# Reshaping a minibinder for a DUF2521 family protein

The target is a DUF2521 family protein from Texcoconibacillus texcoconensis.

Target sequence: MSMNMNVITTFGERQRQKQWKFERNILRNLSVQSLRKDVQQQFLRFLPLDQIGQMYVEDYCLDIGVDSYLLGASFSRFGYYGDTAEKTMDRCREQIEEYIDQVKHHLYAWTYGMEVDEEEFVEAGKAFVRRWWMKGFEEGEKQHRLKMH

Starting binder sequence: MSIRKIVVKVRGVVEDGNRSTIKSQLESIFKSASGSDSVSDSDEEVVDKLAEAIDEAYKNGSDDVPDKIFDIIESN

Folding the sequences together gives this model.
């Protein structure tokens, strides 16, 4: 075993641990109940799914909600220094659009040829991703204030 | 699957409140995270620790279950 391999692993582990500690603090205040209810209210109304299908859709959309929350928190330093959330969202535009697209494609896969308004899926996904991004951004701003004061 | 999403899904098991299915739900999370049909021996040890922590929290009415979940997952 190489000493260089162990040194590289140690530095990588320290960076992951610092990021994980930040994310642990952010996730501590995430209301999982609120996230699950939001997914249920926004997405399951579109599809006539049985209980198993609802579980799969809920699980997938919950993952995107967590990604959105952590993305917002990861950019919260800009808000702490005075940028608006809207301005900071522009910095994340590509990743936010990717999350919206993932929600849309997942919901659409469950339609199986039903006539659906795809724009309604896009708007629901957009509202969901932006809402959870904002909640993460606000929590991250709070964490920066606690750390600085 | 990231450690962050595993934690959130484990917290979802706690919220469901179905104590008879805690272990099977946890095993399903770790199977999904590994992309495997079976739970490895090391993952099964984590599942057992999580199930015990969740059951203990129900018994004691603990309100700090998220921190226990983080600690167990971080140490393994």
């Amino acid at each position: 075993m190489s000493m260089n391999m162990n040194v590289i692993t140690t530095f990588g582990e320290r960076q992951r641990q610092k990021q994980w500690k930040f994310e642990r603090n952010i996730l501590r205040n995430l209301s999982v109940q609120s996230l699950r209810k939001d997914v249920q209210q926004q997405f399951l109304r579109f599809l006539p799914l049985d209980q198993i299908g609802q579980m799969y859709v809920e699980d997938y959309c919950l993952d995107i909600g967590v990604d959105s929350y952590l993305l917002g928190a990861s950019f919260s330093r800009f808000g702490y220094y005075g940028d608006t959330a809207e301005k900071t969202m522009d910095r994340c535009r590509e990743q936010i659009e990717e999350y919206i697209d993932q929600v849309k494609h997942h919901l659409y896969a469950w339609t199986y040829g039903m006539e659906v308004d795809e724009e309604e899926f896009v708007e629901a996904g957009k509202a969901f991703v932006r809402r959870w991004w904002m909640k993460g951004f606000e929590e991250g701003e709070k964490q920066h204030r606690l750390k600085m004061h | 699957m990231s450690i962050r999403k595993i934690v959130v899904k484990v917290r979802g098991v706690v919220e469901d409140g179905n104590r008879s299915t805690i272990k099977s739900q946890l095993e399903s999370i770790f199977k999904s995270a590994s992309g495997s049909d079976s739970v490895s021996d090391s993952d099964e040890e984590v599942v057992d620790k999580l199930a015990e922590a969740i059951d203990e929290a129900y018994k004691n009415g603990s309100d700090d279950v998220p921190d226990k979940i983080f600690d167990i997952i971080e140490s393994n």

Every structure here is predicted, and every effect comes from a computed assessment of the interface, not from a measurement.

## 1. D67W and F70D

Problem: What happens when the binder's fourth helix takes the swaps D67W and F70D together?

Solution: The pair is predicted to impair binding. Binder D67 forms salt bridges with target R24 and R28, whereas tryptophan only rests against R28. Binder F70 lies against target W20, R24, L27 and R28; aspartate touches R24 and pairs with R28 but gives up W20 and L27. Binder D71 also loses its bridge to R24. New packing from the first helix apparently fails to cover these losses, though neither swap can be blamed alone. The starting design remains the current lead.

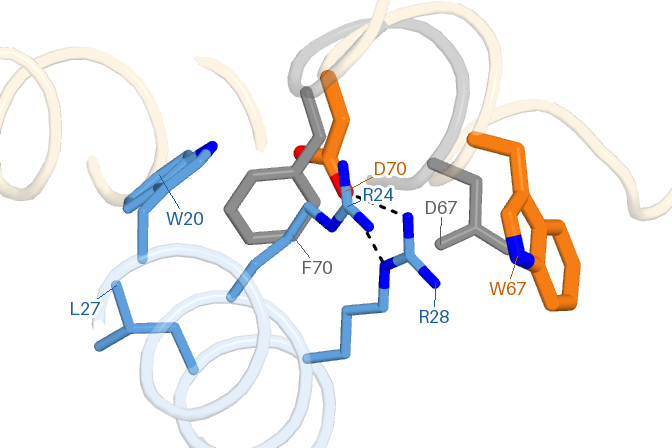
D67W and F70D beside target W20, R24, L27 and R28, with old side chains in gray, new ones in orange and target residues in blue. Only one of the repeated predictions is pictured each time, with dashes for its possible hydrogen bonds; the description keeps to bonds found in a majority of the models.

## 2. K5A

Problem: How does the binder respond to K5A, in its first helix?

Solution: The modelled interaction gets weaker, and the mutant is set aside. Alanine still touches target D63, but cannot replace the lysine's salt bridge to target D67. Elsewhere, binder S32 gains a hydrogen bond to target D59, while binder I3 and E15 lose contacts with target W20 and Q33, respectively. This acidic patch probably favors a polar side chain long enough to reach it.

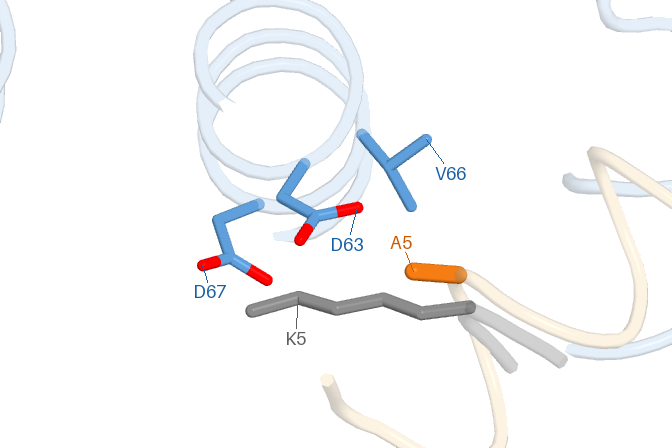
K5A with target D63, V66 and D67.

## 3. K9R

Problem: One helical turn along, does K9R, which trades one positive side chain for another, make a difference?

Solution: Predicted binding is about the same. The binder's lysine already forms salt bridges with target D59 and D63. Arginine keeps them and adds packing against D59, which seems to count for little when the charges are already paired. The current lead keeps K9.

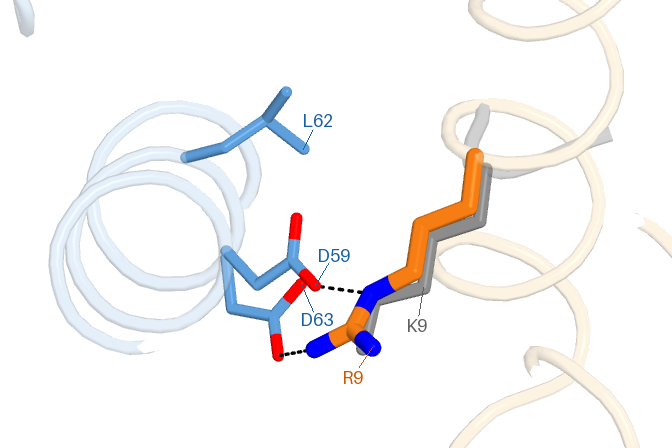
K9R near target D59, L62 and D63.

## 4. K5H

Problem: What does K5H do, with its ring in place of a flexible chain?

Solution: This swap is expected to enhance affinity, and the mutant becomes the current lead. Lysine offers packing against target D63 and a salt bridge to target D67. Histidine nestles against target D63, V66 and D67, hydrogen bonding to D67 and to the backbone of D63. Taken with the alanine result, this suggests that a close fit with polar contacts matters more here than a full positive charge.

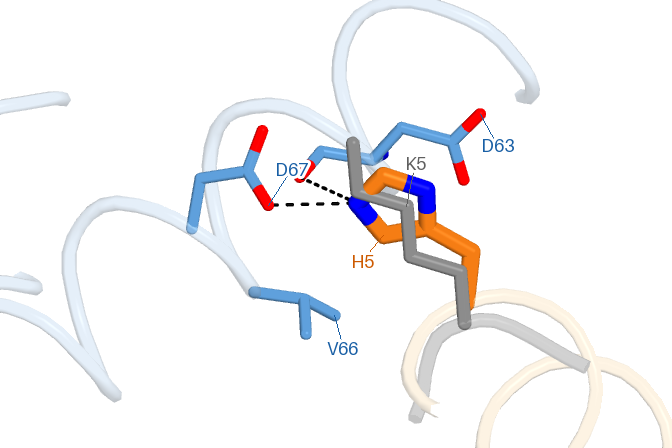
K5H beside target D63, V66 and D67.

## 5. K9M

Problem: With H5 in place on the binder, what follows from K9M?

Solution: Predicted binding is weaker, so the swap is dropped. In the current lead, K9 leans on target D59 and forms a salt bridge with target D63. Methionine has a similar reach and preserves the D59 packing, but it is neutral. The lost charge pair is the likely cost.

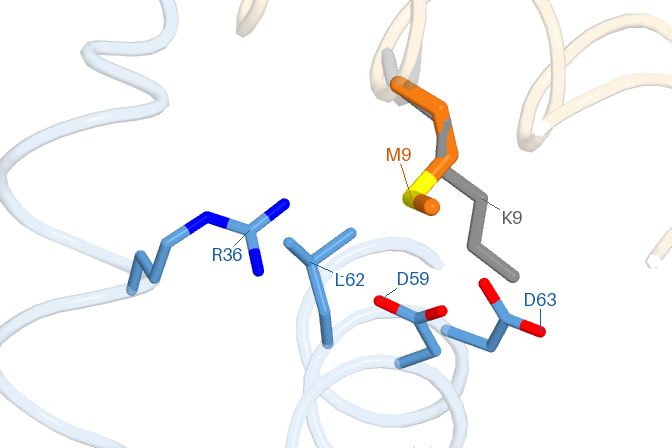
K9M among target R36, D59, L62 and D63.

## 6. K9R

Problem: How does K9R fare now that the binder carries H5?

Solution: This time it is predicted to improve binding, and R9 joins the current lead. Beside H5, the lysine bridges only to target D63. Arginine bridges to target D59 as well, keeps the packing there and hydrogen bonds to its backbone. Its broad charged tip plausibly restores a pairing that lysine manages in the starting design but no longer makes. The value of a swap can depend on its neighbors.

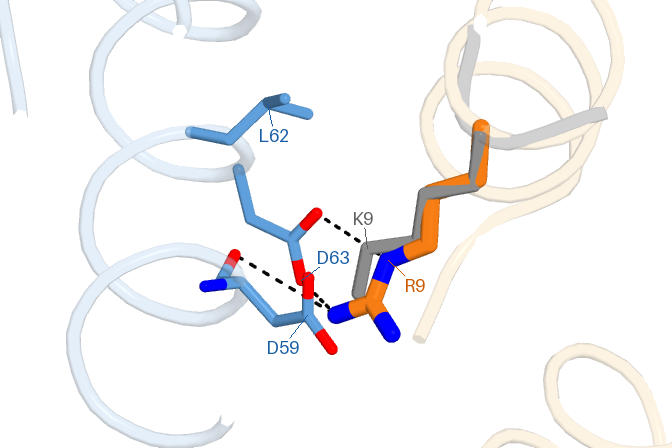
K9R with target D59, L62 and D63.

## 7. R9N

Problem: Asparagine is a versatile hydrogen-bonding residue, so what comes of R9N?

Solution: The modelled interaction gets much weaker, and R9 stays. Asparagine makes a hydrogen bond to target D63, but the arginine's salt bridges and its whole hold on target D59 vanish. A short, neutral amide appears to be a poor substitute for a long cation between these aspartates.

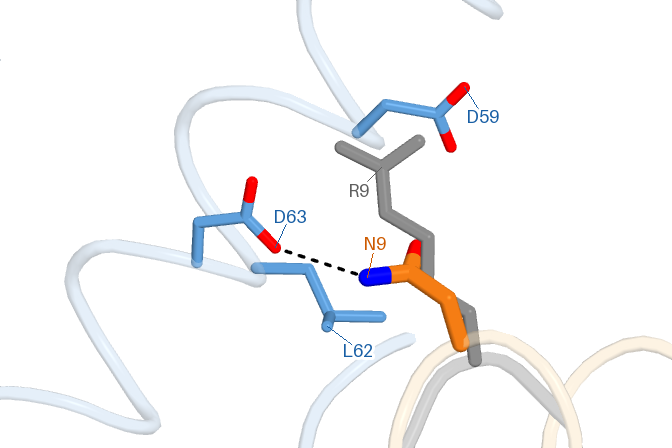
R9N near target D59, L62 and D63.

## 8. R9F

Problem: What if R9F places an aromatic ring at the same binder position?

Solution: The swap is predicted to impair binding severely and is not kept. The mutant cannot be placed reliably on the target, so its contacts are unknown. Chemistry suggests a reason: phenylalanine has neither the charge nor the hydrogen-bond donors that arginine presents to target D59 and D63.

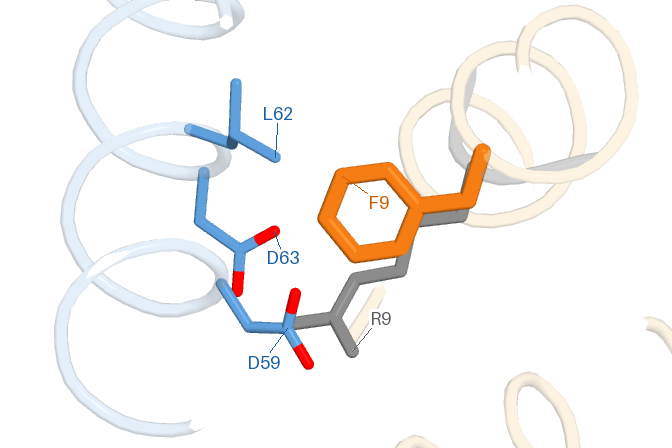
R9F with target D59, L62 and D63.

## 9. R9Y

Problem: And what of R9Y, whose ring carries a hydroxyl?

Solution: Predicted binding is again far weaker than with arginine. Tyrosine lies against target L62 and hydrogen bonds to the side chain and backbone of target D63, yet it leaves target D59 unattended and makes no salt bridge. Every neutral residue tried at binder position 9 loses ground, which points to positive charge as the need. The current lead is unchanged.

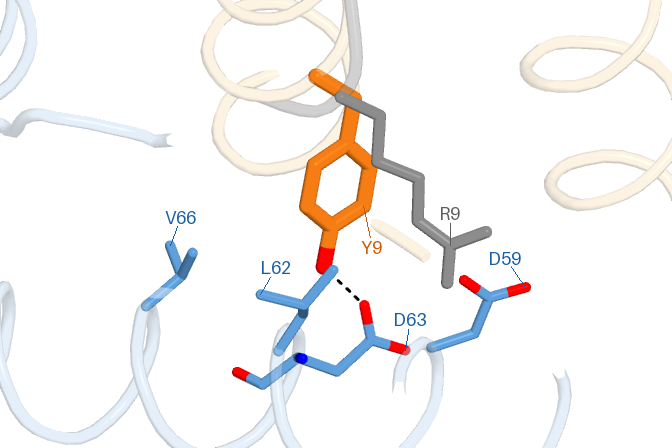
R9Y beside target D59, L62, D63 and V66.

## 10. G12F and F70Y

Problem: What is the effect of combining G12F in the binder's first helix with F70Y in its fourth?

Solution: Together they are expected to reduce affinity, and neither is carried forward. Binder G12 only grazes target V32, while phenylalanine reaches V32, R36 and L62. Binder Y70 retains the packing against target W20, R24 and L27 and adds a hydrogen bond to the R28 backbone. However, binder V8 loses target L30, and binder E15 loses its hydrogen bond to the backbone of target Q33. Added bulk may nudge the first helix out of place, but the effects of the swaps cannot be separated.

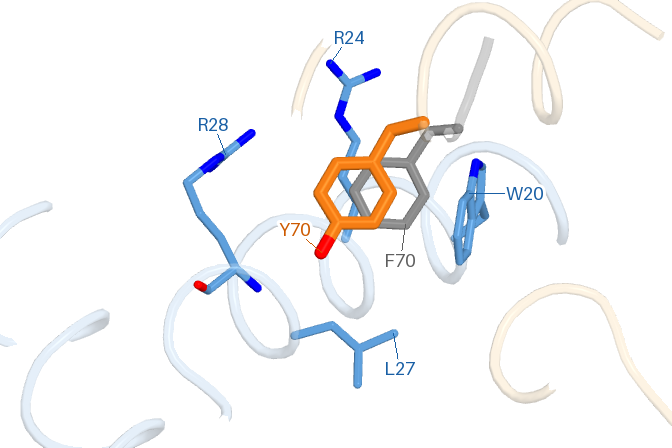
F70Y with target W20, R24, L27 and R28.

## 11. R11F and F70M

Problem: On the same two helices, what do R11F and F70M do together?

Solution: The pair is predicted to stabilize the complex, and both swaps enter the current lead. Binder R11 hydrogen bonds to the backbone of target L27 and L30 and touches V32; phenylalanine simply sits against L27. Binder M70 keeps the old ring's contact with target R24 but not with W20 or L27. These sparser contacts do not explain the gain. A nonpolar ring may be easier than a charge to bury beside L27, but neither swap is tested alone.

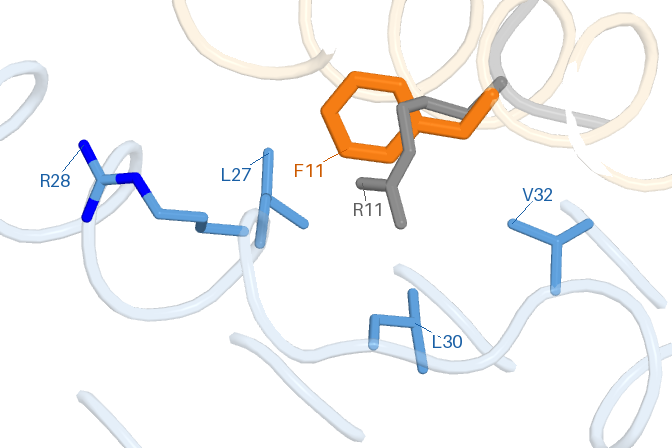
R11F near target L27, R28, L30 and V32.

## 12. S75A

Problem: Does S75A, near the end of the binder's fourth helix, alter anything?

Solution: The modelled interaction is essentially unchanged. Neither serine nor alanine makes lasting contact with the target. Alanine generally favors helices, but no such benefit shows here, and S75 stays.

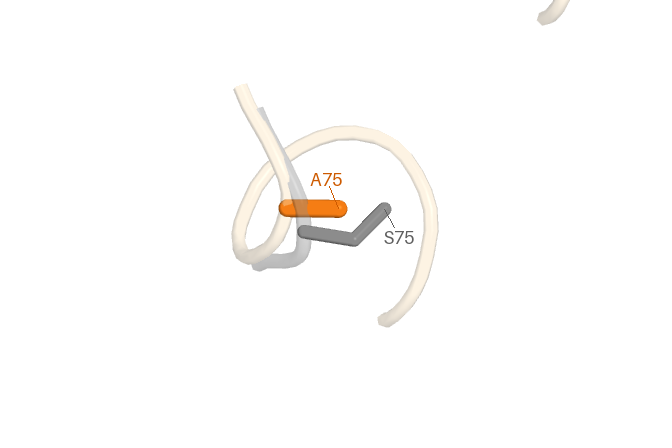
S75A, with no target residue near enough to be drawn.

## 13. V7I and I69V

Problem: V7I adds a carbon to the binder's first helix, and I69V removes one from its fourth. What is the net result?

Solution: Expected affinity hardly moves, and the mutant is not adopted. Binder V7 just brushes target W20 and L27, while isoleucine settles against W20. Binder position 69 has no persistent contact with the target in either form. Both swaps could be neutral, or their effects could cancel.

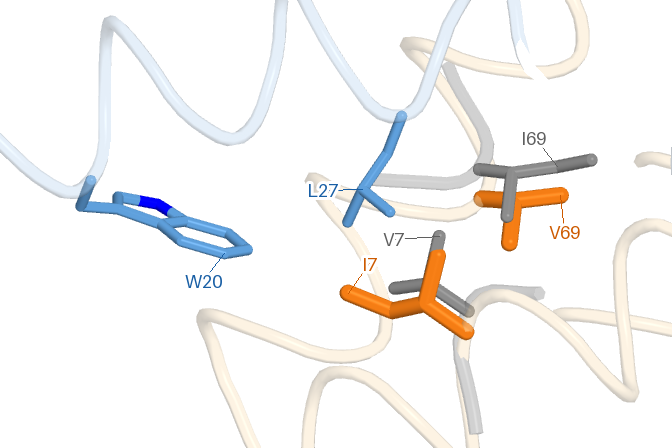
V7I and I69V with target W20 and L27.

## 14. V7I

Problem: What does V7I do by itself?

Solution: Predicted binding stays about level, so V7 remains. Isoleucine again meets target W20, and binder R9 regains a hydrogen bond to the backbone of target D59 that the current lead lacks. These additions bring no clear benefit, which suggests that I69V is not masking a gain in the previous mutant.

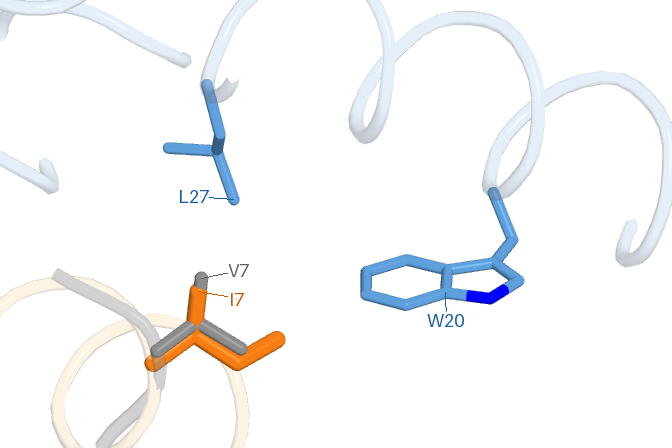
V7I beside target W20 and L27.

## 15. M70T

Problem: Back on the binder's fourth helix, how does M70T turn out?

Solution: It is predicted to destabilize the complex, and M70 is retained. Methionine rests on target R24, while threonine touches both R24 and W20. Binder V8 and R9 also gain contacts with target L27 and D59, so the contacts leave the result unexplained. One possibility is that threonine, short and branched near the backbone, suits a helix less well.

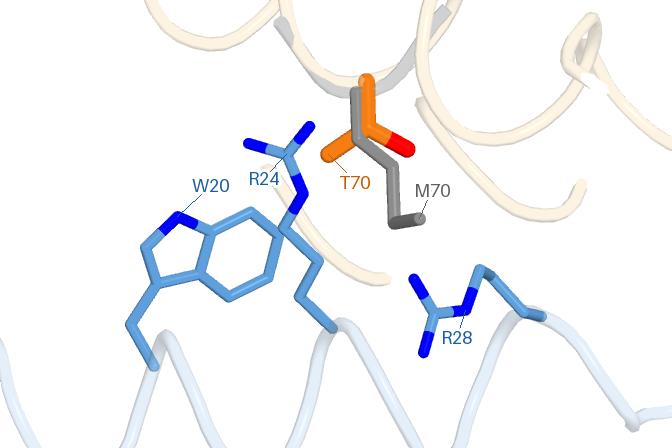
M70T near target W20, R24 and R28.

## 16. E74M

Problem: A turn farther along that helix, what happens with E74M?

Solution: No real change in affinity is expected. The binder's glutamate lies against target W20, hydrogen bonds to it and forms a salt bridge with target R24. Methionine keeps only the W20 packing. The polar contacts seem dispensable, perhaps because binder D67 and D71 also pair with R24. The current lead keeps E74.

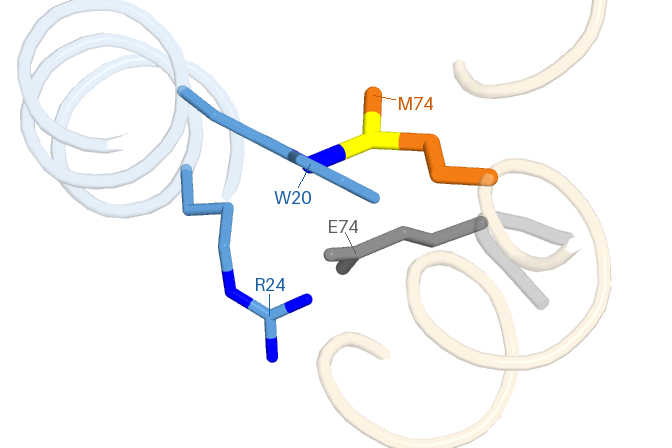
E74M with target W20 and R24.

## 17. E15F

Problem: How does the binder take E15F, which replaces a glutamate in its first helix?

Solution: This swap is expected to reduce affinity sharply and is rejected. Binder E15 touches target V32 and hydrogen bonds to the backbone of V32 and Q33, whereas phenylalanine only leans on Q33. Binder F11 gains contact with V32, but binder P66 loses target R28. Target V32 and Q33 begin a helix, where exposed backbone NH groups welcome a carboxylate, so E15 probably provides a cap that a nonpolar ring cannot.

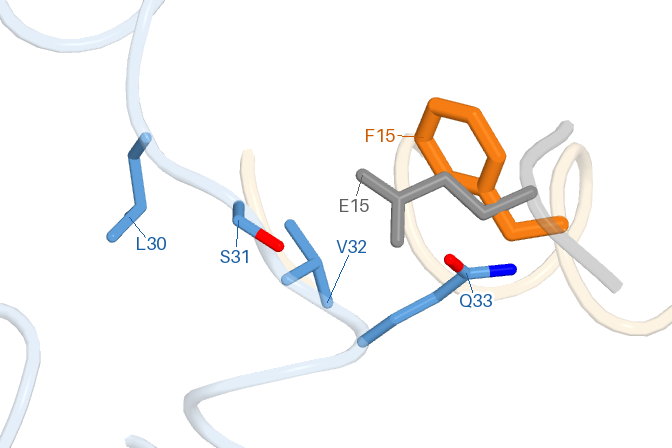
E15F beside target L30, S31, V32 and Q33.

## What the target wants from a binder

The best design is mutant 11, which carries K5H, K9R, R11F and F70M. Its predicted binding is far stronger than that of the starting design, and its interface is modelled with confidence.

Final binder sequence: MSIRHIVVRVFGVVEDGNRSTIKSQLESIFKSASGSDSVSDSDEEVVDKLAEAIDEAYKNGSDDVPDKIMDIIESN

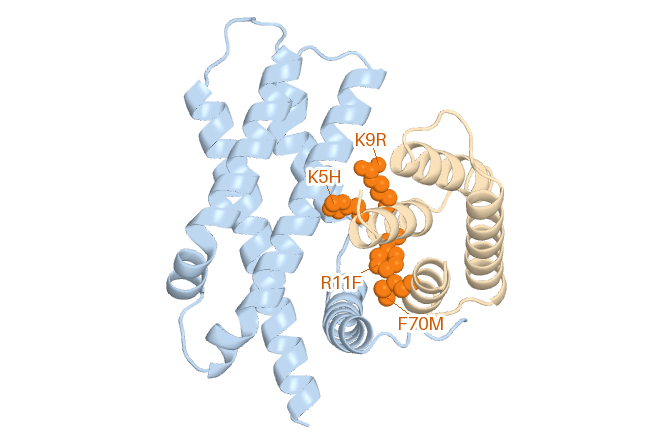
The whole final complex, with the target in pale blue, the binder in pale orange and side chains that differ from the start as orange spheres.

Along the binder's first helix, the predictions favor a specific polar partner for each polar site. Histidine at position 5 fits against target D63 and V66 and hydrogen bonds to target D67. Alongside it, arginine at position 9 spans target D59 and D63, while glutamate at position 15 holds the backbone of target V32 and Q33. Binder I3, R4, V8 and F11 cover the nonpolar surface formed by target W20, L27, L30, V32, V66 and L70, and R4 also pairs with target E23, although positions 3, 4 and 8 are never varied.

On the fourth helix, the favored design presents acidic D67, D71 and E74 to the basic patch of target R24 and R28, with position 74 also tolerating methionine. Methionine at binder position 70 is favored in combination with F11.

Above all, the predictions argue against a neutral residue at binder position 9 or phenylalanine at 15. They also disfavor alanine at 5, threonine at 70, and the pairs D67W with F70D and G12F with F70Y. Small changes at 7, 69 and 75 offer little, and extra contacts alone are no promise of stronger predicted binding.